# Mutating a minibinder against UPF0250 protein PP_4802

The target, UPF0250 protein PP_4802: MSEPDVKSHKIEFPCDDYPIKVIGDTVVGFKDMVIEVLSKHAKVDLSTLAERQSKEGKYTTVQLHIVAESENQLHDINSALRATGIVKMVL

The starting binder: SEEEELEAVEEEVDEGLLDVILRLEKGEISVEEAVREIARILRRAKRKERKIRRYLRIAVLHIRFQMPGLSEEDYERLLRVVDEPN

Here is the predicted structure of the unmutated complex.
């Protein structure tokens, strides 16, 4: 039994401004692919889009806010991104 | 600024998490080793521990999505390292 409220560490749904990060191999069109996949599953806020590369340029990170409605939605997003073969980690 | 410092910490955490996830997927490290690495990330967070702990809980959720072969027991081990205060 936890006296500290475990909920303080859980994602509360819906989350209107969920900051999702997608990290994958640096390839042409990585950002556009990420946006396309996310848009099929969630409302995206393109005004929050940020893109950066790792120190050696091997990986690219795309970050933006989405409206996250459920854990299952996040699972579906993770699966769809991983299915591309170039996404290594979703956060 | 504090926000710039948090962003720099998150970038460092991302690099460490990517290493953990890639090596765990390849079988190069065990779940026990991954737990120790995540705990190390939390220790380095120092006064930012609360924010990094919340961030890492999200990471553990995505590890479960990404590695469906993990046993429920192993997932719970990962979750405990980010849920319990140290």
């Amino acid at each position: 039994m936890s006296e500290p409220d475990v909920k303080s560490h859980k994602i509360e749904f819906p989350c209107d401004d969920y900051p999702i990060k997608v990290i994958g191999d640096t390839v042409v069109g990585f950002k556009d692919m990420v946006i396309e996949v996310l848009s099929k599953h969630a409302k995206v806020d393109l005004s929050t889009l940020a893109e950066r590369q790792s120190k050696e340029g091997k990986y690219t990170t795309v970050q933006l806010h989405i409206v996250a409605e459920s854990e299952n939605q996040l699972h579906d997003i993770n699966s769809a991104l991983r299915a591309t073969g170039i996404v290594k980690m979703v956060l | 600024s504090e926000e710039e410092e948090l962003e720099a910490v998150e970038e460092e955490v991302d690099e460490g998490l990517l290493d953990v996830i890639l090596r765990l997927e390849k079988g190069e490290i065990s779940v026990e080793e991954a737990v120790r690495e995540i705990a190390r990330i939390l220790r380095r967070a120092k006064r930012k521990e609360r924010k990094i702990r919340r961030y890492l809980r999200i990471a553990v959720l995505h590890i479960r999505f990404q590695m469906p072969g993990l046993s429920e027991e192993d997932y719970e081990r990962l979750l405990r390292v980010v849920d319990e205060p140290n």

All structures and outcomes described here were computed rather than measured, and remain unverified predictions.

## Mutant 1

In this model, E11->F, E25->K and D83->M appeared to leave the binder far worse at binding the target. Binder E11 and E25 had formed salt bridges with target R52 and R82, and the backbone of binder D83 had hydrogen-bonded to target H9. The mutant could not be placed reliably, perhaps because it lost acids facing arginines.

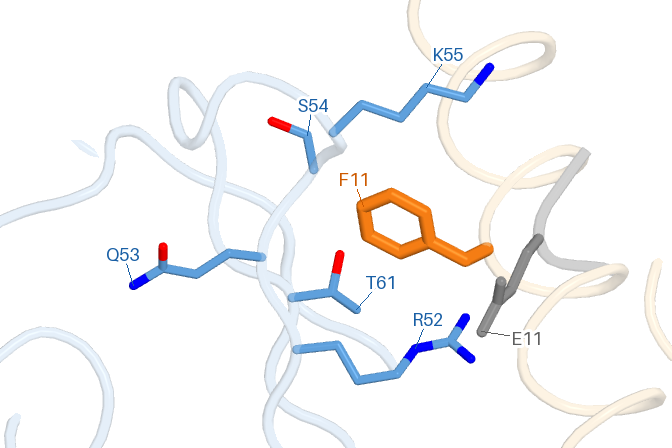
E11->F near target R52, with the old side chain in gray, the new one in orange and target residues in blue. The close-ups each come from a single predicted structure, whose polar contacts are dashed; a bond that most other predictions lack is treated as absent in the text.

## Mutant 2

I21->L, I58->R and Q66->E: a worse binder, by prediction. In helix 3, R58 traded the isoleucine's contacts with target I11, Y18 and L91 for P19, while E66 paired with target R82. However, the binder shifted, L21 only grazed target M89, and binder E10 and E11 lost their salt bridges. The new charge pair apparently could not compensate.

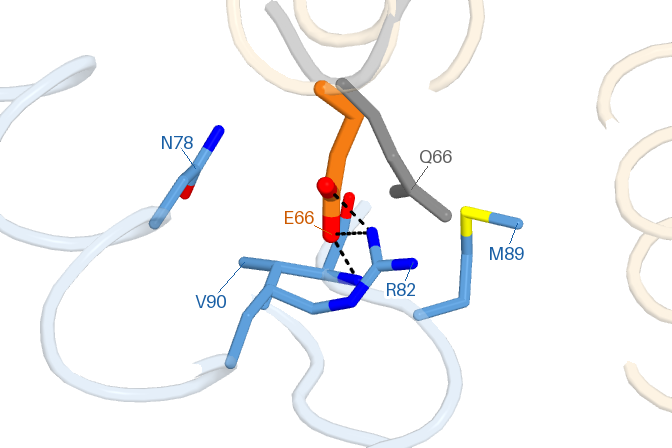
Q66->E with target N78, R82, M89 and V90, the old binder overlaid on the new pose.

## Mutant 3

E15->N, I21->V and I58->M rendered the modelled binder less sticky toward the target. Position 15 had hardly been involved, and V21 still met target M89. M58 kept target Y18 but lost I11 and L91, and nearby helix 3 contacts also disappeared, suggesting a looser fit there.

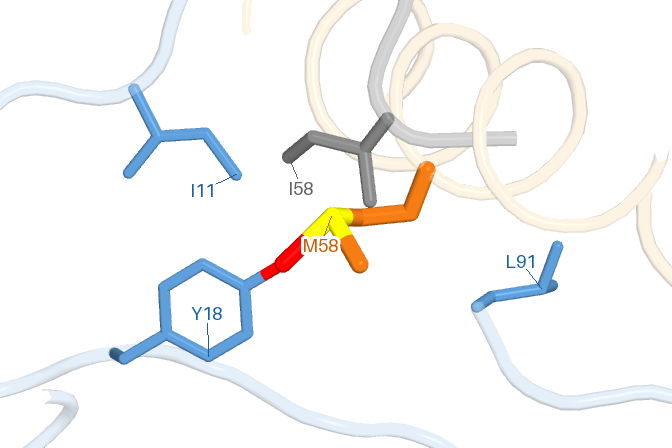
I58->M with target I11, Y18 and L91.

## Mutant 4

Predicted binding, given D14->E, L18->I and R53->K, dropped sharply. In helix 1, D14 had bridged target K21 and R52, and L18 had rested against target Y59 and M89; binder R53 had no lasting contact. No dependable pose emerged. These mutations preserved charge and greasiness, so side-chain length or branching may have mattered.

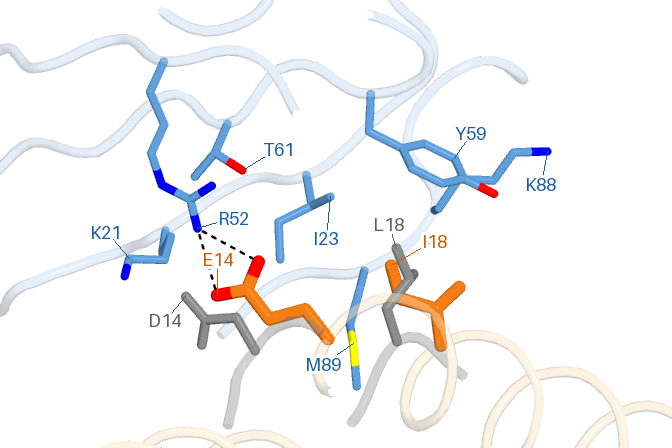
D14->E and L18->I with target K21, R52, Y59 and M89.

## Mutant 5

L17->Y and F65->L seemed to diminish predicted affinity greatly. Binder L17 had nestled against target M89 and L91, and binder F65 had lain along the target helix bearing E71, L74, H75 and N78. The complex became uncertain. Tyrosine may have crowded the first site, or leucine underfilled the second.

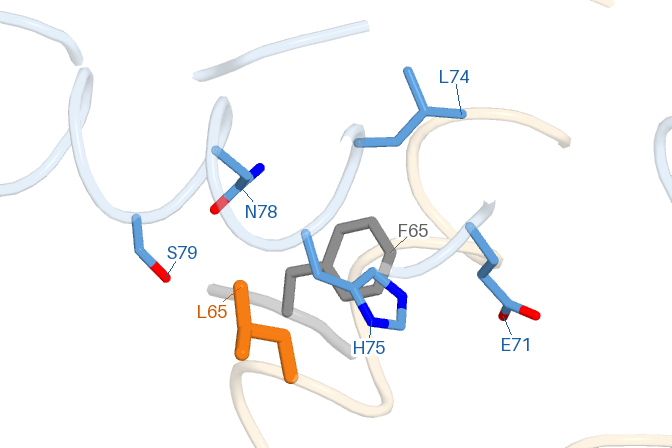
F65->L with target E71, L74, H75 and N78.

## Mutant 6

D14->Y, H62->I and F65->Y severely weakened computed affinity, leaving no trustworthy pose. Binder H62 had hydrogen-bonded to target N78 while touching V90 and L91, and isoleucine's side chain cannot make that bond. The mutant also removed the charge at 14 and added a hydroxyl at 65, so the causes could not be separated.

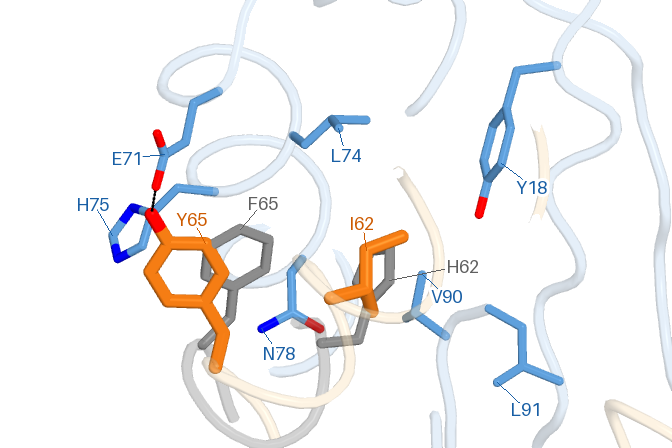
H62->I and F65->Y with target L74, N78, V90 and L91.

## Mutant 7

D14->W alone appeared to leave the binder far worse at binding in this model, with no settled placement. Aspartate had paired with target K21 and R52 and touched I23. Together with the glutamate and tyrosine mutants, this suggested that the site needed a short, negatively charged side chain.

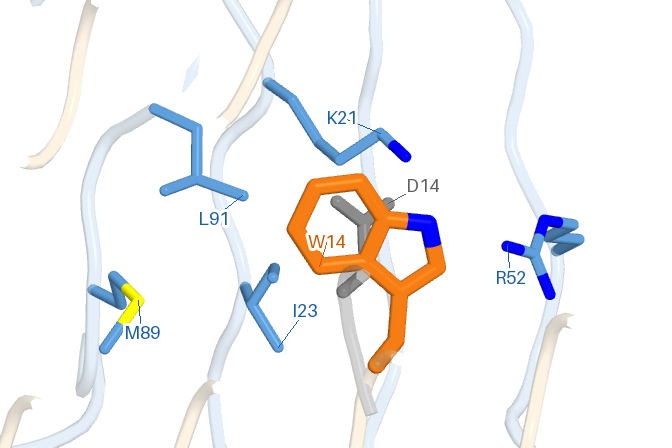
D14->W with target K21, I23 and R52.

## Mutant 8

D14->L, L18->H and D83->T: a much worse binder, as modelled. Leucine could not replace the salt bridges of binder D14, and histidine brought polarity where L18 had met target Y59 and M89. The pose was again unreliable. Given mutant 7, losing D14 might have sufficed, leaving the effect at 83 unknown.

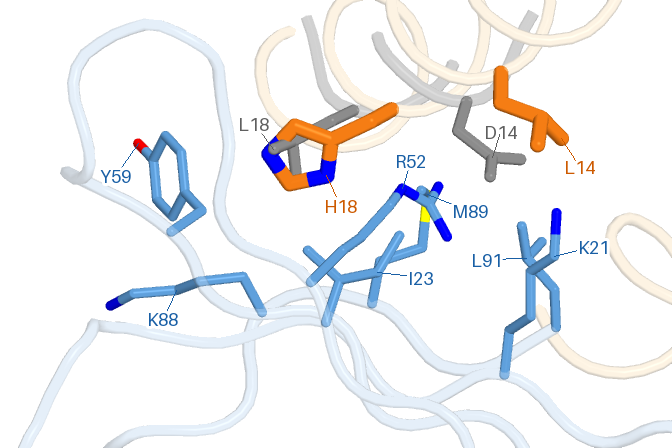
D14->L and L18->H with target K21, R52, Y59 and M89, overlaid on the earlier pose.

## Mutant 9

I21->L, L22->M and L61->I rendered the binder far less sticky in the prediction. L21 kept target M89, but M22 lost the leucine's contact with target K88, and I61 met target I11 instead of E71. The binder moved, separating its E11 from target R52 and its L17 from target M89. Even similar hydrophobic residues were evidently not all interchangeable.

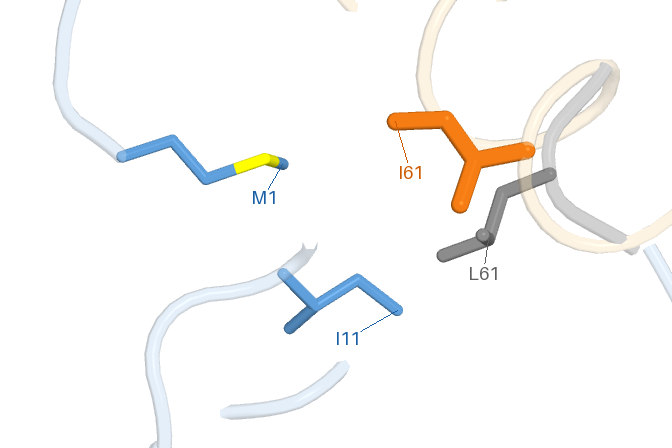
L61->I with target M1 and I11, the old binder overlaid on the new pose.

## Mutant 10

Predicted binding, given I58->R alone, rose, and this mutant became the best design so far. Arginine kept target Y18 and gained P19, giving up I11 and L91, while binder R57 lost its hydrogen bond to target H9. Arginine's long side chain may lie well against those rings, though the contacts did not clearly explain the gain. Mutant 2's decline therefore probably involved its other mutations.

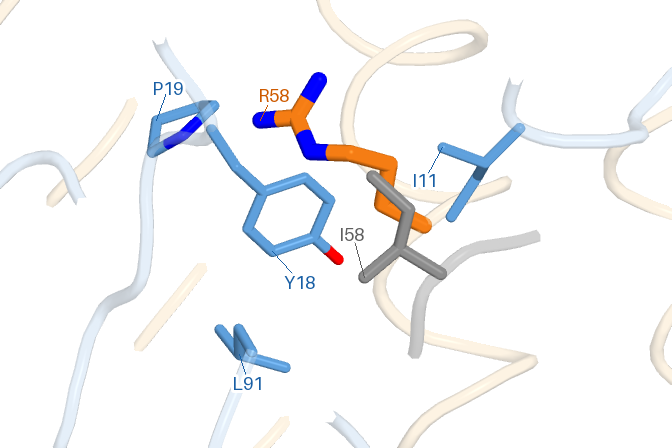
I58->R with target I11, Y18, P19 and L91.

## Mutant 11

K51->R, Q66->S and D83->E, added to the R58 design, seemed to diminish modelled affinity. Position 51 stayed out of contact. S66 still touched target R82 but, perhaps too short, lost glutamine's hydrogen bond to the backbone of target K88. E83 only brushed target H9, to which aspartate had hydrogen-bonded.

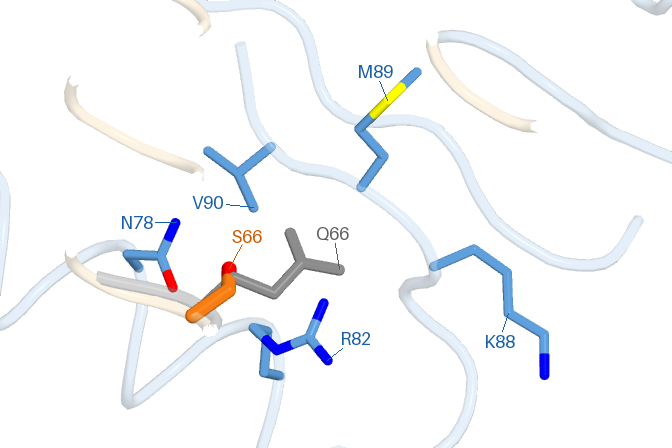
Q66->S with target N78, R82 and K88.

## Mutant 12

E73->A and D83->E left predicted affinity about as it was, and were not adopted. In helix 4, position 73 had no stable contact either way, and E83 exchanged the bond to target H9 for glancing contacts with target D5 and S8. That bond thus looked dispensable, pointing to the other mutations in mutant 11.

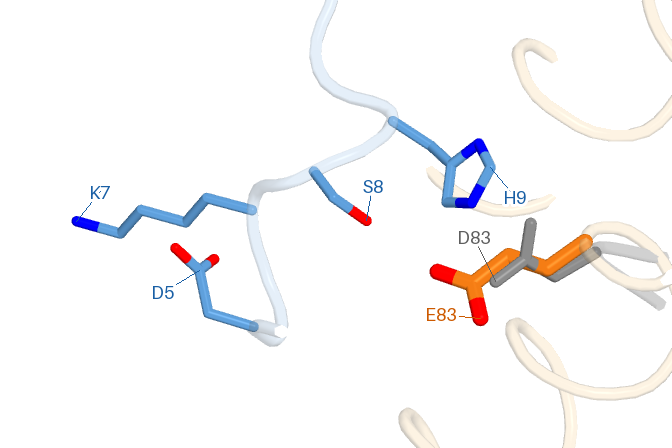
D83->E with target D5, S8 and H9.

## Mutant 13

In this model, E11->D, E25->D and A59->K appeared to leave the binder far worse at binding. The shorter acids seemed to lack reach: D11 scarcely met target R52, and D25 lost target R82. K59 still touched target L91, but the binder shifted, breaking contacts from its E10 to target K21 and its L17 to target M89.

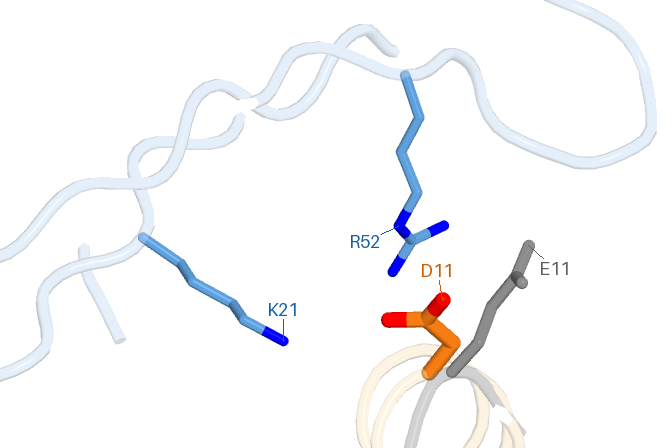
E11->D with target K21 and R52, the old binder overlaid on the new pose.

## Mutant 14

L17->P and L18->M: a far worse binder, computationally, with no credible pose. These leucines had together covered target Y59, K88, M89 and L91. Proline lacks the backbone NH that helices use for hydrogen bonding, so it may have distorted helix 1 as well as removing packing.

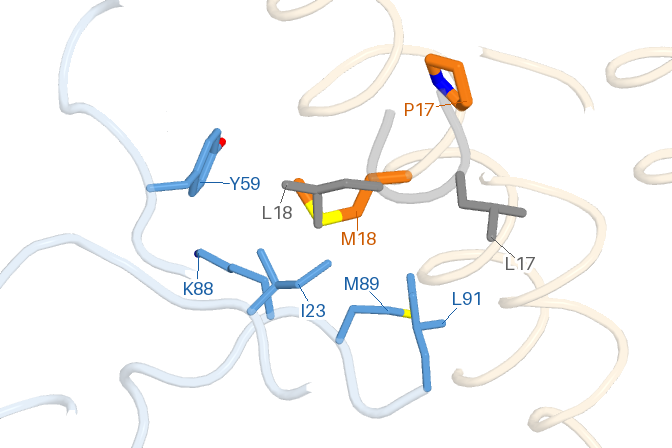
L17->P and L18->M with target Y59, K88, M89 and L91.

## Mutant 15

E25->Q, Y55->E and D83->I rendered the modelled binder much less sticky. E55 replaced tyrosine's hydrogen bond and packing at target K21 with a salt bridge, and I83 met target P4, V6 and H9. But neutral Q25 could not form a salt bridge with target R82, and binder L17 lost target M89. These losses presumably outweighed the additions.

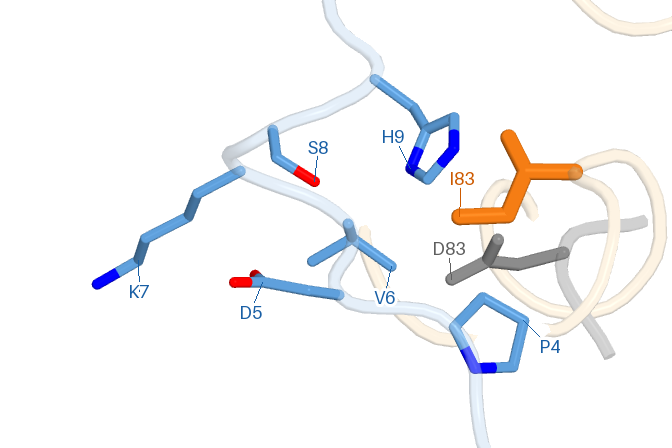
D83->I with target P4, V6 and H9.

## Mutant 16

Computed binding, given L61->V and Q66->V, dropped steeply. V61 met target H9 and I11 rather than E71, and V66 touched target N78 but lost R82 and the backbone bond to K88. Binder H62 and F65 also lost their interactions with target N78. Short, branched valines may have seated helix 3 poorly.

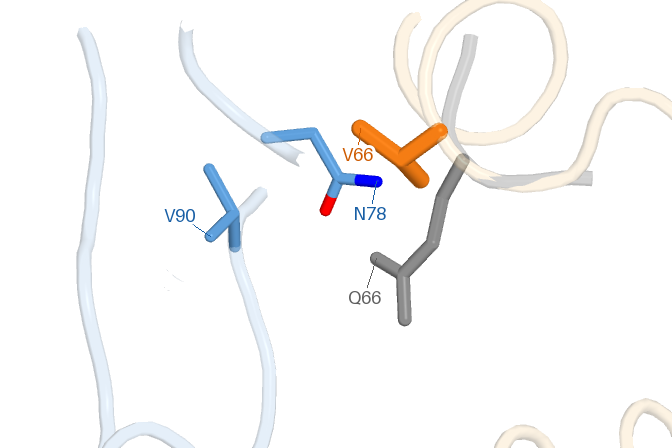
Q66->V with target N78 and V90, the old binder overlaid on the new pose.

## Mutant 17

I21->F, E73->A and D83->E seemed to enhance predicted affinity, and all were carried into the best design so far. Because the last two had changed little in mutant 12, F21 was the likely cause. Its larger ring kept target M89 and also reached R82. Binder Q66 meanwhile switched its hydrogen bond from target K88 to N78.

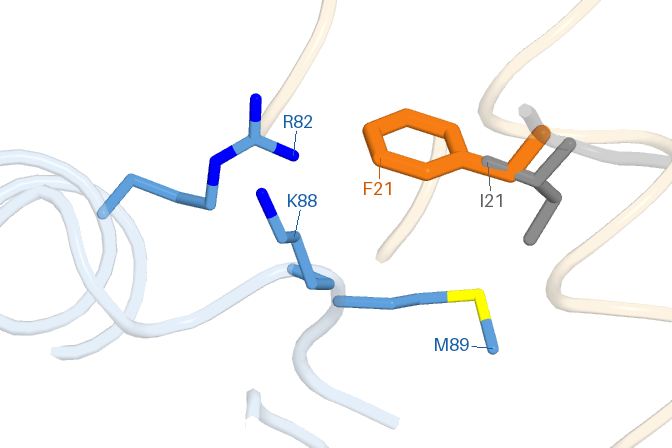
I21->F with target R82, K88 and M89.

## Mutant 18

L24->T and R64->K greatly improved predicted affinity, and both joined the best design so far. Position 24 made no persistent contact before or after, and K64 retained arginine's salt bridge with target E71. Binder H62 gained packing against target I20 but lost it against N78, and binder F21 left target R82. These small changes did not explain so large a gain.

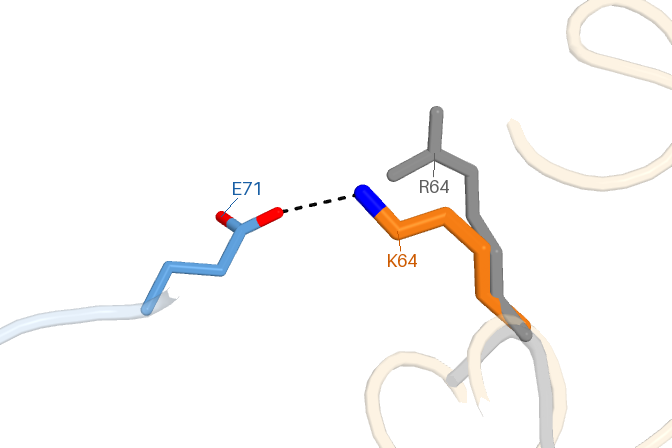
R64->K with target E71.

## Mutant 19

In this model, L79->Q appeared to leave the binder no better or worse at binding, and it was not kept. The helix 4 leucine had only skimmed target H9, and glutamine made no lasting contact, consistent with a peripheral position. Binder R57 regained a hydrogen bond to target H9's backbone without evident benefit.

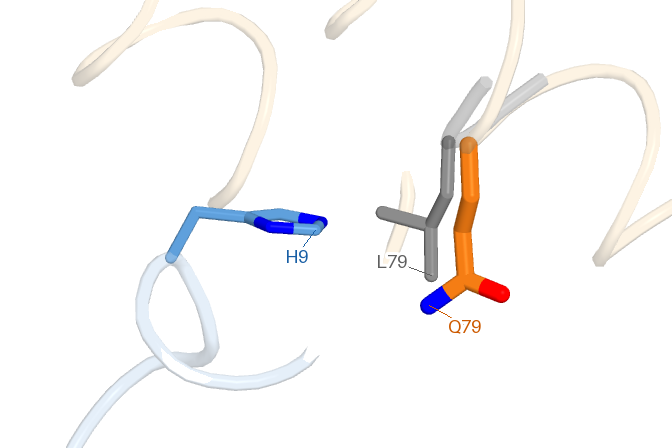
L79->Q with target H9.

## What the target wants from a binder

The best design overall was mutant 18, carrying I21->F, L24->T, I58->R, R64->K, E73->A and D83->E. It had a confidently modelled interface and was predicted to bind far better than the starting binder.

Its sequence: SEEEELEAVEEEVDEGLLDVFLRTEKGEISVEEAVREIARILRRAKRKERKIRRYLRRAVLHIKFQMPGLSEADYERLLRVVEEPN

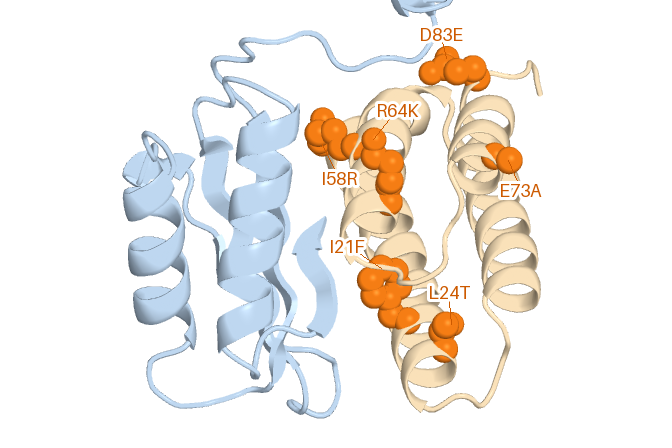
The final complex, with the target in pale blue, the binder in pale orange and side chains that differ from the start as orange spheres.

On helix 1, the predictions favored acids facing the target's positive residues: binder E10, E11 and D14 against target K21 and R52, and binder E25 against target R82. Between them, they favored hydrophobic binder L17, L18 and F21 around target M89.

On helix 3, they favored a long arginine at 58 against target Y18 and P19, and binder L61 and F65 along the target helix that carries E71. Binder Y55 supplied a hydrogen bond to target K21, binder H62 and Q66 bonded to target N78, and binder K64 paired with target E71. Threonine at 24 accompanied K64 in the large predicted gain, though their shares were unresolved. Helix 4 positions 73, 79 and 83 looked tolerant.

Above all, the predictions argued against replacing binder D14. With less certainty, since these mutations came in groups, they also disfavored shortening or neutralizing binder E11 and E25, replacing binder L17 or L18, and substituting for the helix 3 residues L61, H62, F65 and Q66.